The target is an IraD/Gp25-like domain-containing protein, or possibly one domain of it. Its site combines a helical surface with a neighboring strand, and its partner here is a 93-residue minibinder.

Target sequence: MLSGTNRVTGRPLSGLDHLKQSVADILNTPIGSRVIRRTYGSKLPRLIDAPWSPDLRLDVIAATGEALDRWESRIEVTRVATYHAFEDGKAQVMVDVEGNYLPTGEPIKLEGIKIL

Starting binder: SMSKKEILNKLQELINKLAEGVDYHGNGKEEERLIKQLSKLLKSILSIIDEIEDMSEEEYEENAEEMEEKFKEQIKKAKKFKKKWKKFQKKNQ

Backbone model:
Amino acid sequence: MLSGTNRVTGRPLSGLDHLKQSVADILNTPIGSRVIRRTYGSKLPRLIDAPWSPDLRLDVIAATGEALDRWESRIEVTRVATYHAFEDGKAQVMVDVEGNYLPTGEPIKLEGIKIL
Amino acid sequence: SMSKKEILNKLQELINKLAEGVDYHGNGKEEERLIKQLSKLLKSILSIIDEIEDMSEEEYEENAEEMEEKFKEQIKKAKKFKKKWKKFQKKNQ
Repeated sequence: MLSGTNRVTGRPLSGLDHLKQSVADILNTPIGSRVIRRTYGSKLPRLIDAPWSPDLRLDVIAATGEALDRWESRIEVTRVATYHAFEDGKAQVMVDVEGNYLPTGEPIKLEGIKIL
Repeated sequence: SMSKKEILNKLQELINKLAEGVDYHGNGKEEERLIKQLSKLLKSILSIIDEIEDMSEEEYEENAEEMEEKFKEQIKKAKKFKKKWKKFQKKNQ
């Protein structure tokens, strides 16, 4: 639950929330699905139609790196990891992104990004 | 010659050994390409596993020499990839 003290923290919550939303939007937008900037997005939505497997995990981390290098300039990515978790008996593909947040130079982690 | 169970175990062990702990570390297109090459190698190994799993015990025994040759080819490819990976890591460390 947010409180008034969140407004006085040394790091704005809205800045990182906006970054995480941008990353999630990039990764969950199929390339070619936008009317403008048809190259915007990632290969991930098509990749995860397949059952989870060791080779799929590798394809996901490579595609994530590629998409963020192209479309999210505020983060210098230093690590991408992926895993699955169960929700309602189904495996859910998750992505964690670590990097340097260039506006401040500080290291950050964006964890638990769901690939839909 | 290996039994059907033995070759499947060794193929799975090869996948686990190759894939364990591989993440992207932000080294750009060369790292992305290497990770994609590894994914392609894993797909090849999984295809062999599927082929063997679809065989009865009798069918496997009739084809055991061929399947073992495929396994040896994957070992050779895995060693070649590991050399590339080590060279890449040394260059970027």

The helical part of the site runs from target Pro54 to Asp69, and the strand from Val77 to Ala81. Each mutant is built from, and compared with, the best design so far, called the incumbent. All structures and outcomes are computed predictions, untested by experiment.

Should binder edit Tyr24Leu be considered a downgrade? Yes, a large predicted one. In the binder's loop, Tyr24 touches target Ile61, Gly65, Val77 and Val80, hydrogen-bonds to Asp69, and pairs backbones with Val80. The mutant has no reliable bound arrangement, perhaps because leucine lacks both ring and hydroxyl.

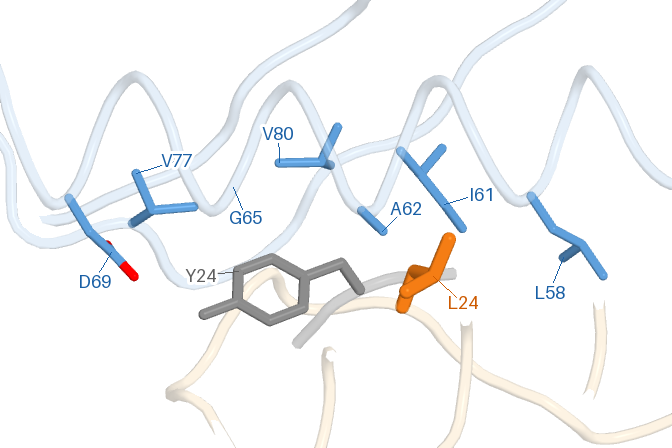
Tyr24Leu overlaid on the incumbent's pose, with the old side chain gray, the new orange, and target residues including Ile61, Asp69 and Val80 blue. These views use one predicted model apiece and draw its polar contacts as dashes; the text counts only contacts that most of the models share.

Assume Glu32Asn is introduced. Is binding predicted to drop? No, it is predicted to rise. On the binder's second helix, Glu32 hydrogen-bonds to target Glu66's backbone but sits near the negative charges of Glu66 and Asp69. Neutral asparagine bonds to Ala62's backbone instead and touches Ala62 and Glu66, probably easing repulsion. Although binder Asp23 loses its packing against target Arg79, this mutant becomes the incumbent.

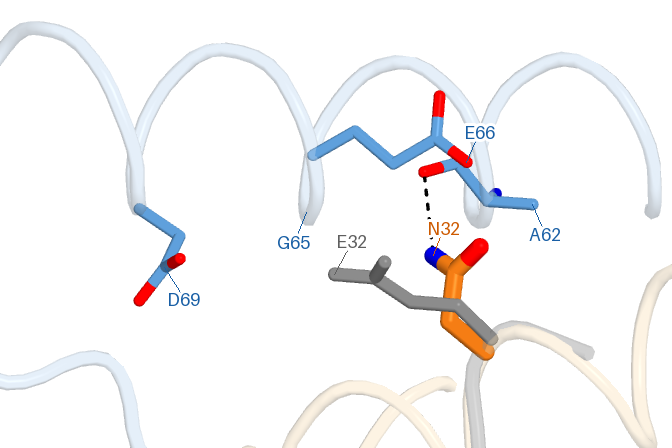
Glu32Asn beside target Ala62, Gly65, Glu66 and Asp69.

Does Ile35Trp make a better or a worse binder? A far worse one, in the model. Ile35, on the second helix, rests against target Leu58. With tryptophan the binder cannot be placed confidently, suggesting too little room for the double ring.

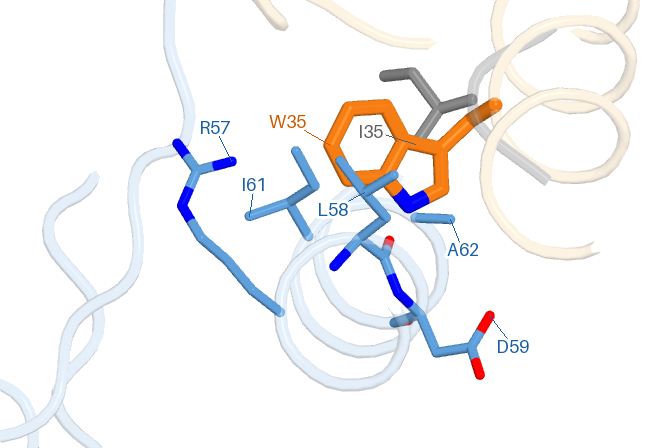
Ile35Trp overlaid on the incumbent's pose, near target Leu58, Ile61 and Ala62.

What consequence does Ser39Asn have? Predicted binding becomes much weaker. A turn further along the helix, Ser39 touches target Leu58 and hydrogen-bonds to Asp59 and the backbone of Asp55. No dependable complex emerges with asparagine, whose longer amide may not reproduce that geometry.

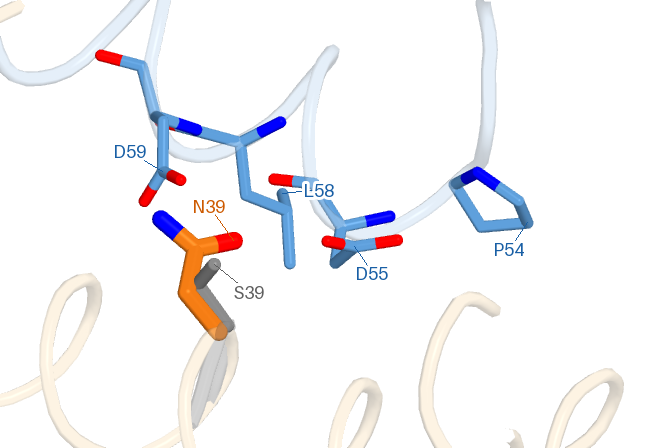
Ser39Asn superimposed on the incumbent, by target Asp55, Leu58 and Asp59.

Is Asn32Trp a step down from the incumbent? Yes, a steep one by prediction. Tryptophan keeps contact with target Ala62 and Glu66, adds Gly65, and trades the hydrogen bond to Ala62 for one to Asp69. Binder Ile35 also gains contact with Ala62. These contacts do not explain the decline, though excess bulk might.

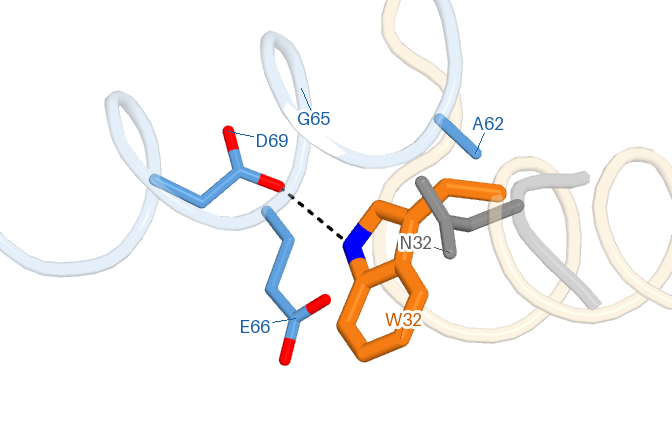
Asn32Trp with target Ala62, Gly65, Glu66 and Asp69.

Suppose Leu42Asn is made. Is binding expected to fall? Yes, sharply. Leu42, on the second helix, lies against target Pro54, Asp55 and Leu58. The mutant finds no trustworthy placement, plausibly because a polar amide is a poor partner for proline and leucine.

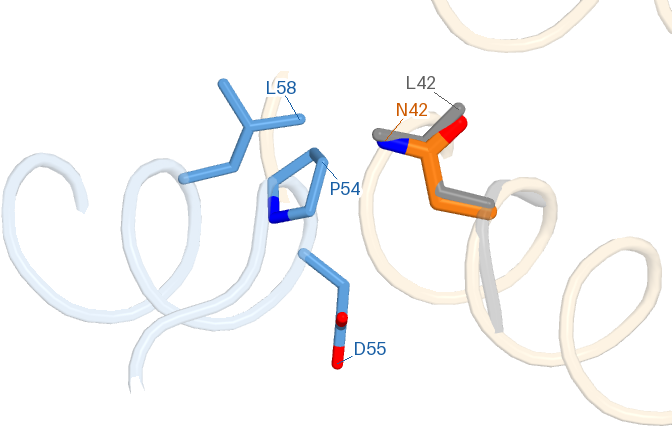
Leu42Asn overlaid on the incumbent's pose, facing target Pro54, Asp55 and Leu58.

Would you judge the binder better or worse with Ile15Lys? Worse, according to the prediction. Both side chains reach from the first helix to target Pro54, so contacts alone give no explanation. Proline's nonpolar ring may prefer an uncharged neighbor.

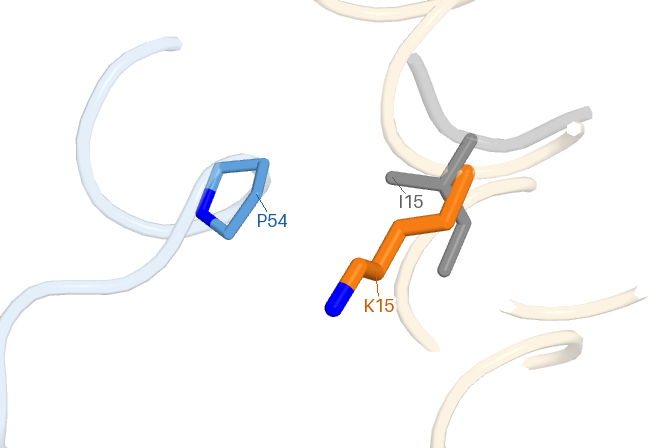
Ile15Lys next to target Pro54.

What does Ser39Thr do to binding? It greatly weakens it in the model. Threonine retains a hydroxyl, the group serine offers to target Asp55 and Asp59, yet yields no convincing complex. Even one extra methyl may be too much here.

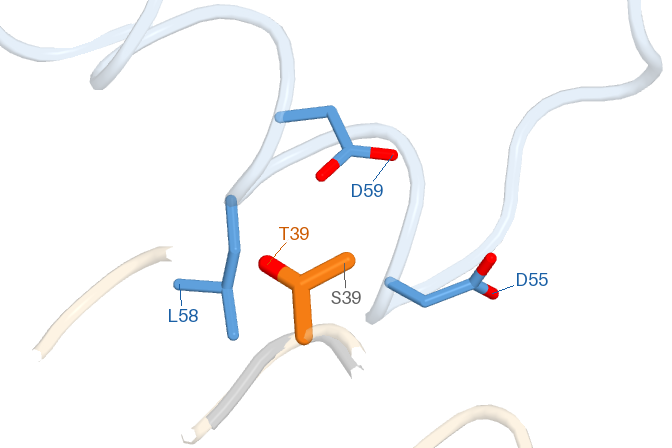
Ser39Thr superimposed on the incumbent, with target Asp55, Leu58 and Asp59.

Should Ser39Arg count as a downgrade? Yes, a severe computed one. Arginine might seem suited to acidic target Asp55 and Asp59, but serine's hydrogen bonds give way to an uncertain placement. Fit appears to matter more than charge.

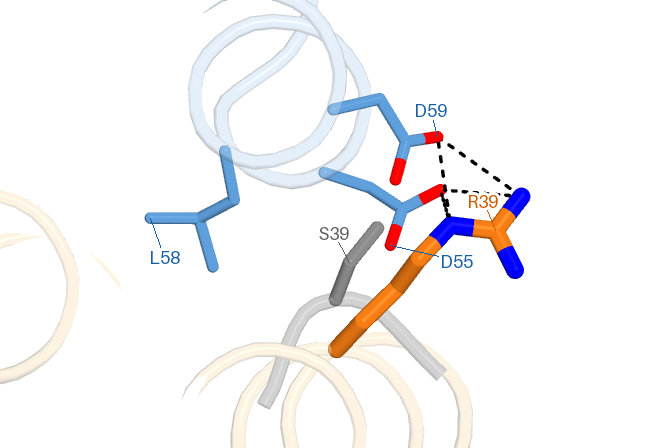
Ser39Arg near target Asp55, Leu58 and Asp59.

If Asp23Glu is introduced, does predicted binding drop? No, it rises. In the loop, Asp23 forms salt bridges with target Arg57 and Arg79 and touches Ala81. Glutamate gives up Arg57 but keeps the others and adds packing against Arg79, so its extra length may suit the strand. The new incumbent carries Glu23 and Asn32.

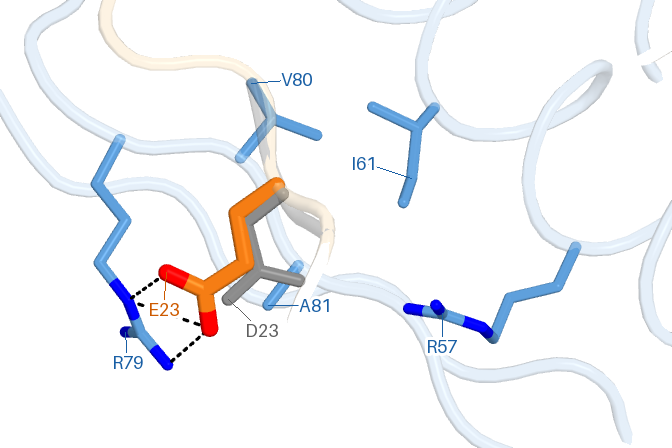
Asp23Glu among target Arg57, Arg79 and Ala81.

Does Gly26Gln leave the binder better or worse? Much worse, as modelled. Gly26, in the loop, grazes target Val77 and Thr78, while glutamine grazes Thr78 and Arg79. Binder Glu23 loses its salt bridge and its packing against target Arg79 and Ala81, suggesting that the loop's shape depends on glycine's flexibility.

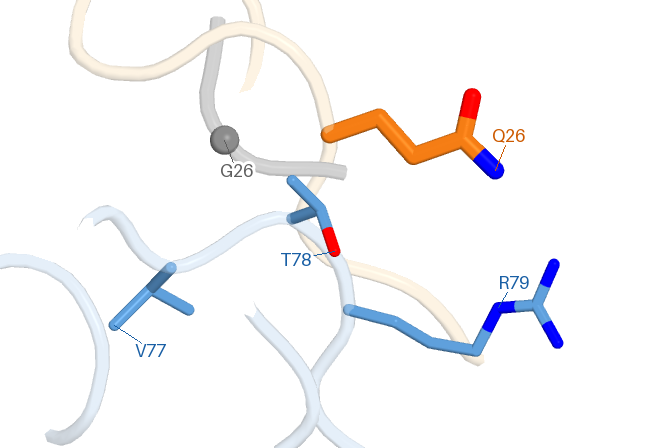
Gly26Gln alongside target Val77, Thr78 and Arg79.

How does Tyr24Phe affect binding? Predicted binding becomes far weaker. Phenylalanine preserves the ring that meets target Gly65, Val77 and Val80, yet no reliable arrangement results. Only the hydroxyl is missing, which points to the importance of its hydrogen bond with target Asp69.

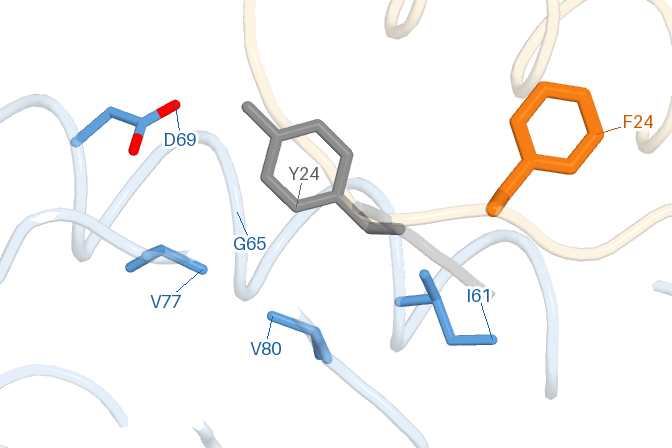
Tyr24Phe overlaid on the incumbent's pose, near target Gly65, Asp69, Val77 and Val80.

Is Gly26Leu a downgrade? Yes, a large one is predicted. Glycine only brushes target Val77 and Thr78, but with leucine the whole binder's position becomes uncertain. Since polar and nonpolar replacements both fare badly, loop geometry or crowding is the likely cause.

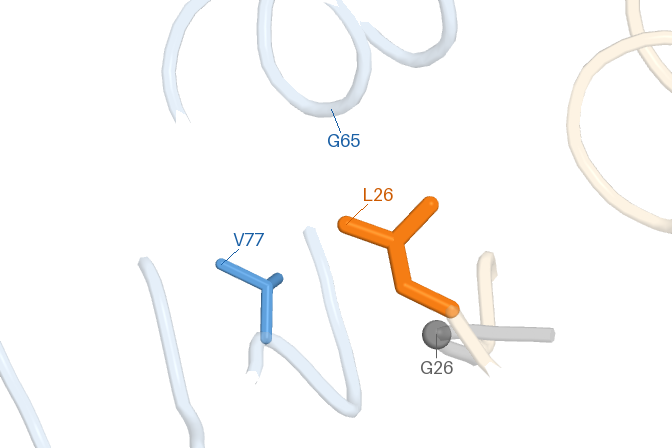
Gly26Leu with target Gly65 and Val77.

Assume Asn32Leu is made. Is binding expected to decline? No, it is expected to strengthen. Leucine gives up the hydrogen bond to target Ala62 but covers Gly65 as well as Ala62 and Glu66, while binder Tyr24 gains packing against target Asp69. A medium-sized nonpolar group seems to suit this patch of small residues. The incumbent now carries Glu23 and Leu32.

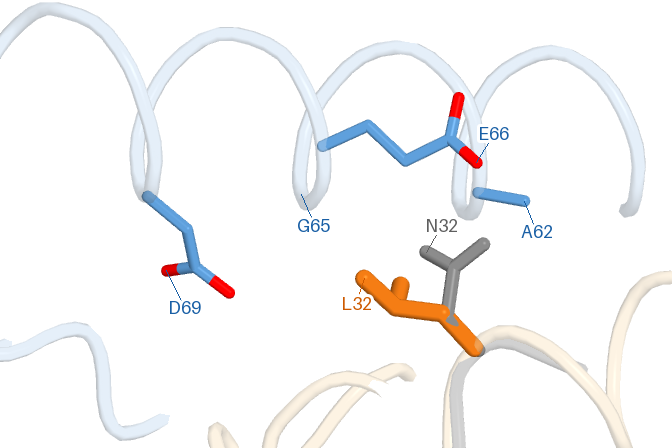
Asn32Leu facing target Ala62, Gly65, Glu66 and Asp69.

Does Leu46His give a better or a worse binder? Neither; the prediction stays comparable. Further along the second helix, packing against target Asp55 becomes a hydrogen bond to it, apparently an even trade. The incumbent keeps Leu46.

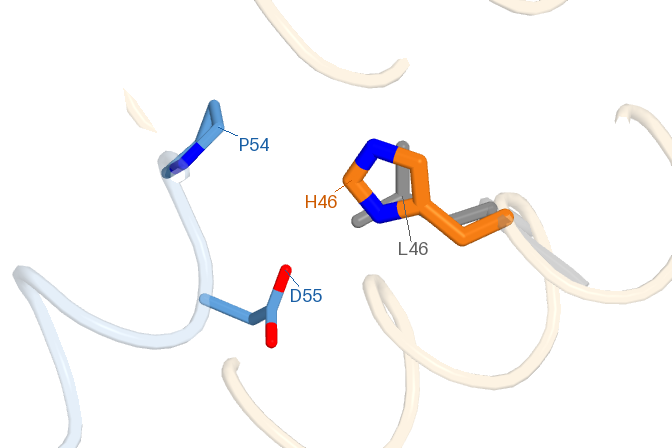
Leu46His beside target Pro54 and Asp55.

What consequence does His25Lys have? Essentially none for predicted binding. The loop's His25 skims target Val77, Thr78 and Arg79. Lysine brings a like charge near Arg79, and binder Tyr24 loses its packing against target Asp69, but neither seems costly. His25 stays.

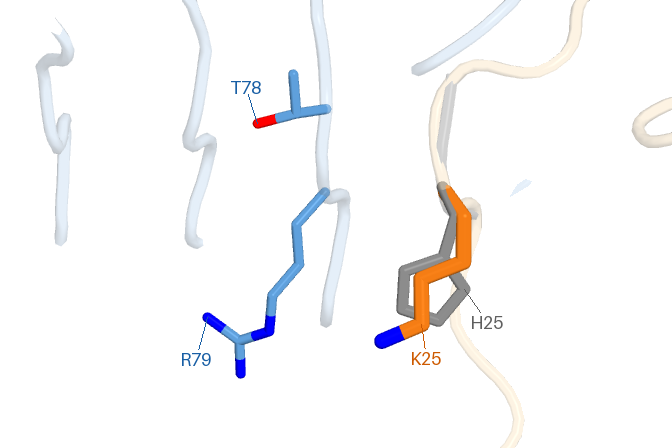
His25Lys near target Thr78 and Arg79.

Should Leu32Met be considered a step down? Yes, by prediction. Methionine still touches target Gly65 and Glu66 but loses Ala62, and binder Tyr24 loses both its hydrogen bond and its packing with target Asp69. Leucine's branched shape may better accommodate the nearby tyrosine.

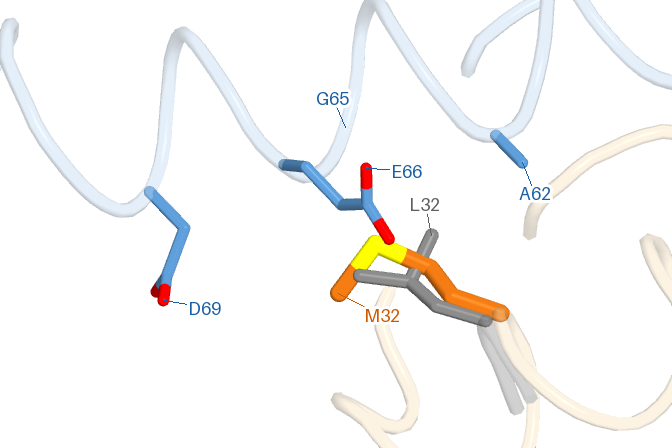
Leu32Met with target Ala62, Gly65, Glu66 and Asp69.

Suppose Leu42Pro is introduced. Is binding predicted to drop? Yes, greatly. Proline keeps target Asp55 but loses Pro54 and Leu58. Binder Ala19 gains contact with Pro54, but Ser39 loses its hydrogen bond to Asp55, Leu46 its contact with Asp55, and Tyr24 its packing against Asp69. Proline probably distorts the second helix.

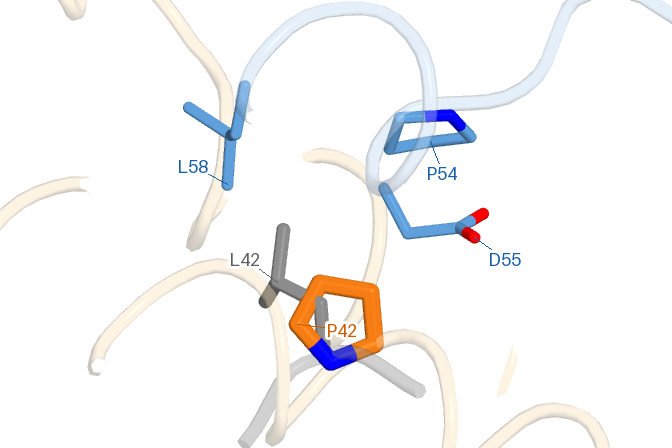
Leu42Pro opposite target Pro54, Asp55 and Leu58.

With Glu23 and Leu32 now in place, does Ser39Asn make a better or a worse binder? Again a far worse one in the model. This time a complex is predicted: asparagine keeps the contact with target Leu58 and the bond to Asp59, but lacks the bond to Asp55's backbone. Serine's compactness may be what permits both bonds.

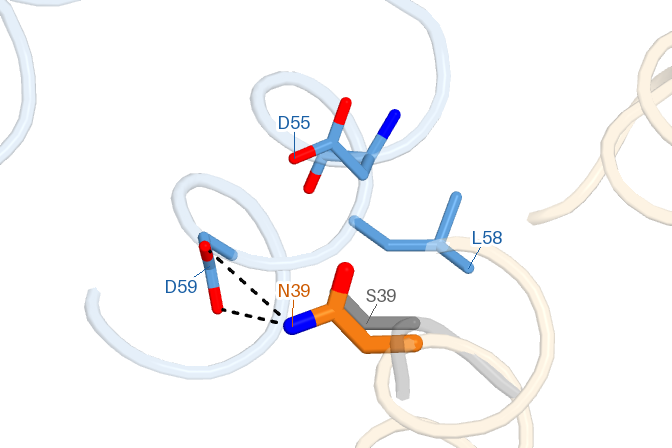
Ser39Asn beside target Asp55, Leu58 and Asp59.

The best design overall carries Asp23Glu and Glu32Leu, the latter by way of asparagine, and is predicted to bind far better than the start.

Final binder: SMSKKEILNKLQELINKLAEGVEYHGNGKEELRLIKQLSKLLKSILSIIDEIEDMSEEEYEENAEEMEEKFKEQIKKAKKFKKKWKKFQKKNQ

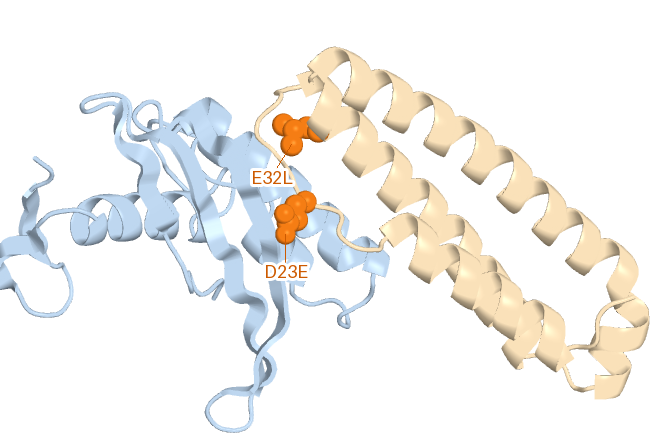
The final complex, with the target pale blue, the binder pale orange, and side chains that differ from the start as orange spheres.

Along the target's strand, the predictions favor a binder loop with glutamate at 23 to pair with target Arg79, tyrosine at 24 to pack against the strand and hydrogen-bond to Asp69, and glycine at 26. Against the target's helical surface, they favor leucine at 32 over Ala62 and Gly65, a small serine at 39 bonding to Asp55 and Asp59, and nonpolar binder residues Ile15, Ile35 and Leu42 around target Pro54 and Leu58. Binder Lys36 and Lys43 form salt bridges with target Glu66 and Asp59, respectively, though no mutant tests them, and positions 25 and 46 each tolerate the one replacement tried.

The predictions argue against negative charge at 32, tryptophan at 32 or 35, side chains larger than serine at 39, lysine at 15, asparagine or proline at 42, and giving up either Gly26 or the hydroxyl of Tyr24.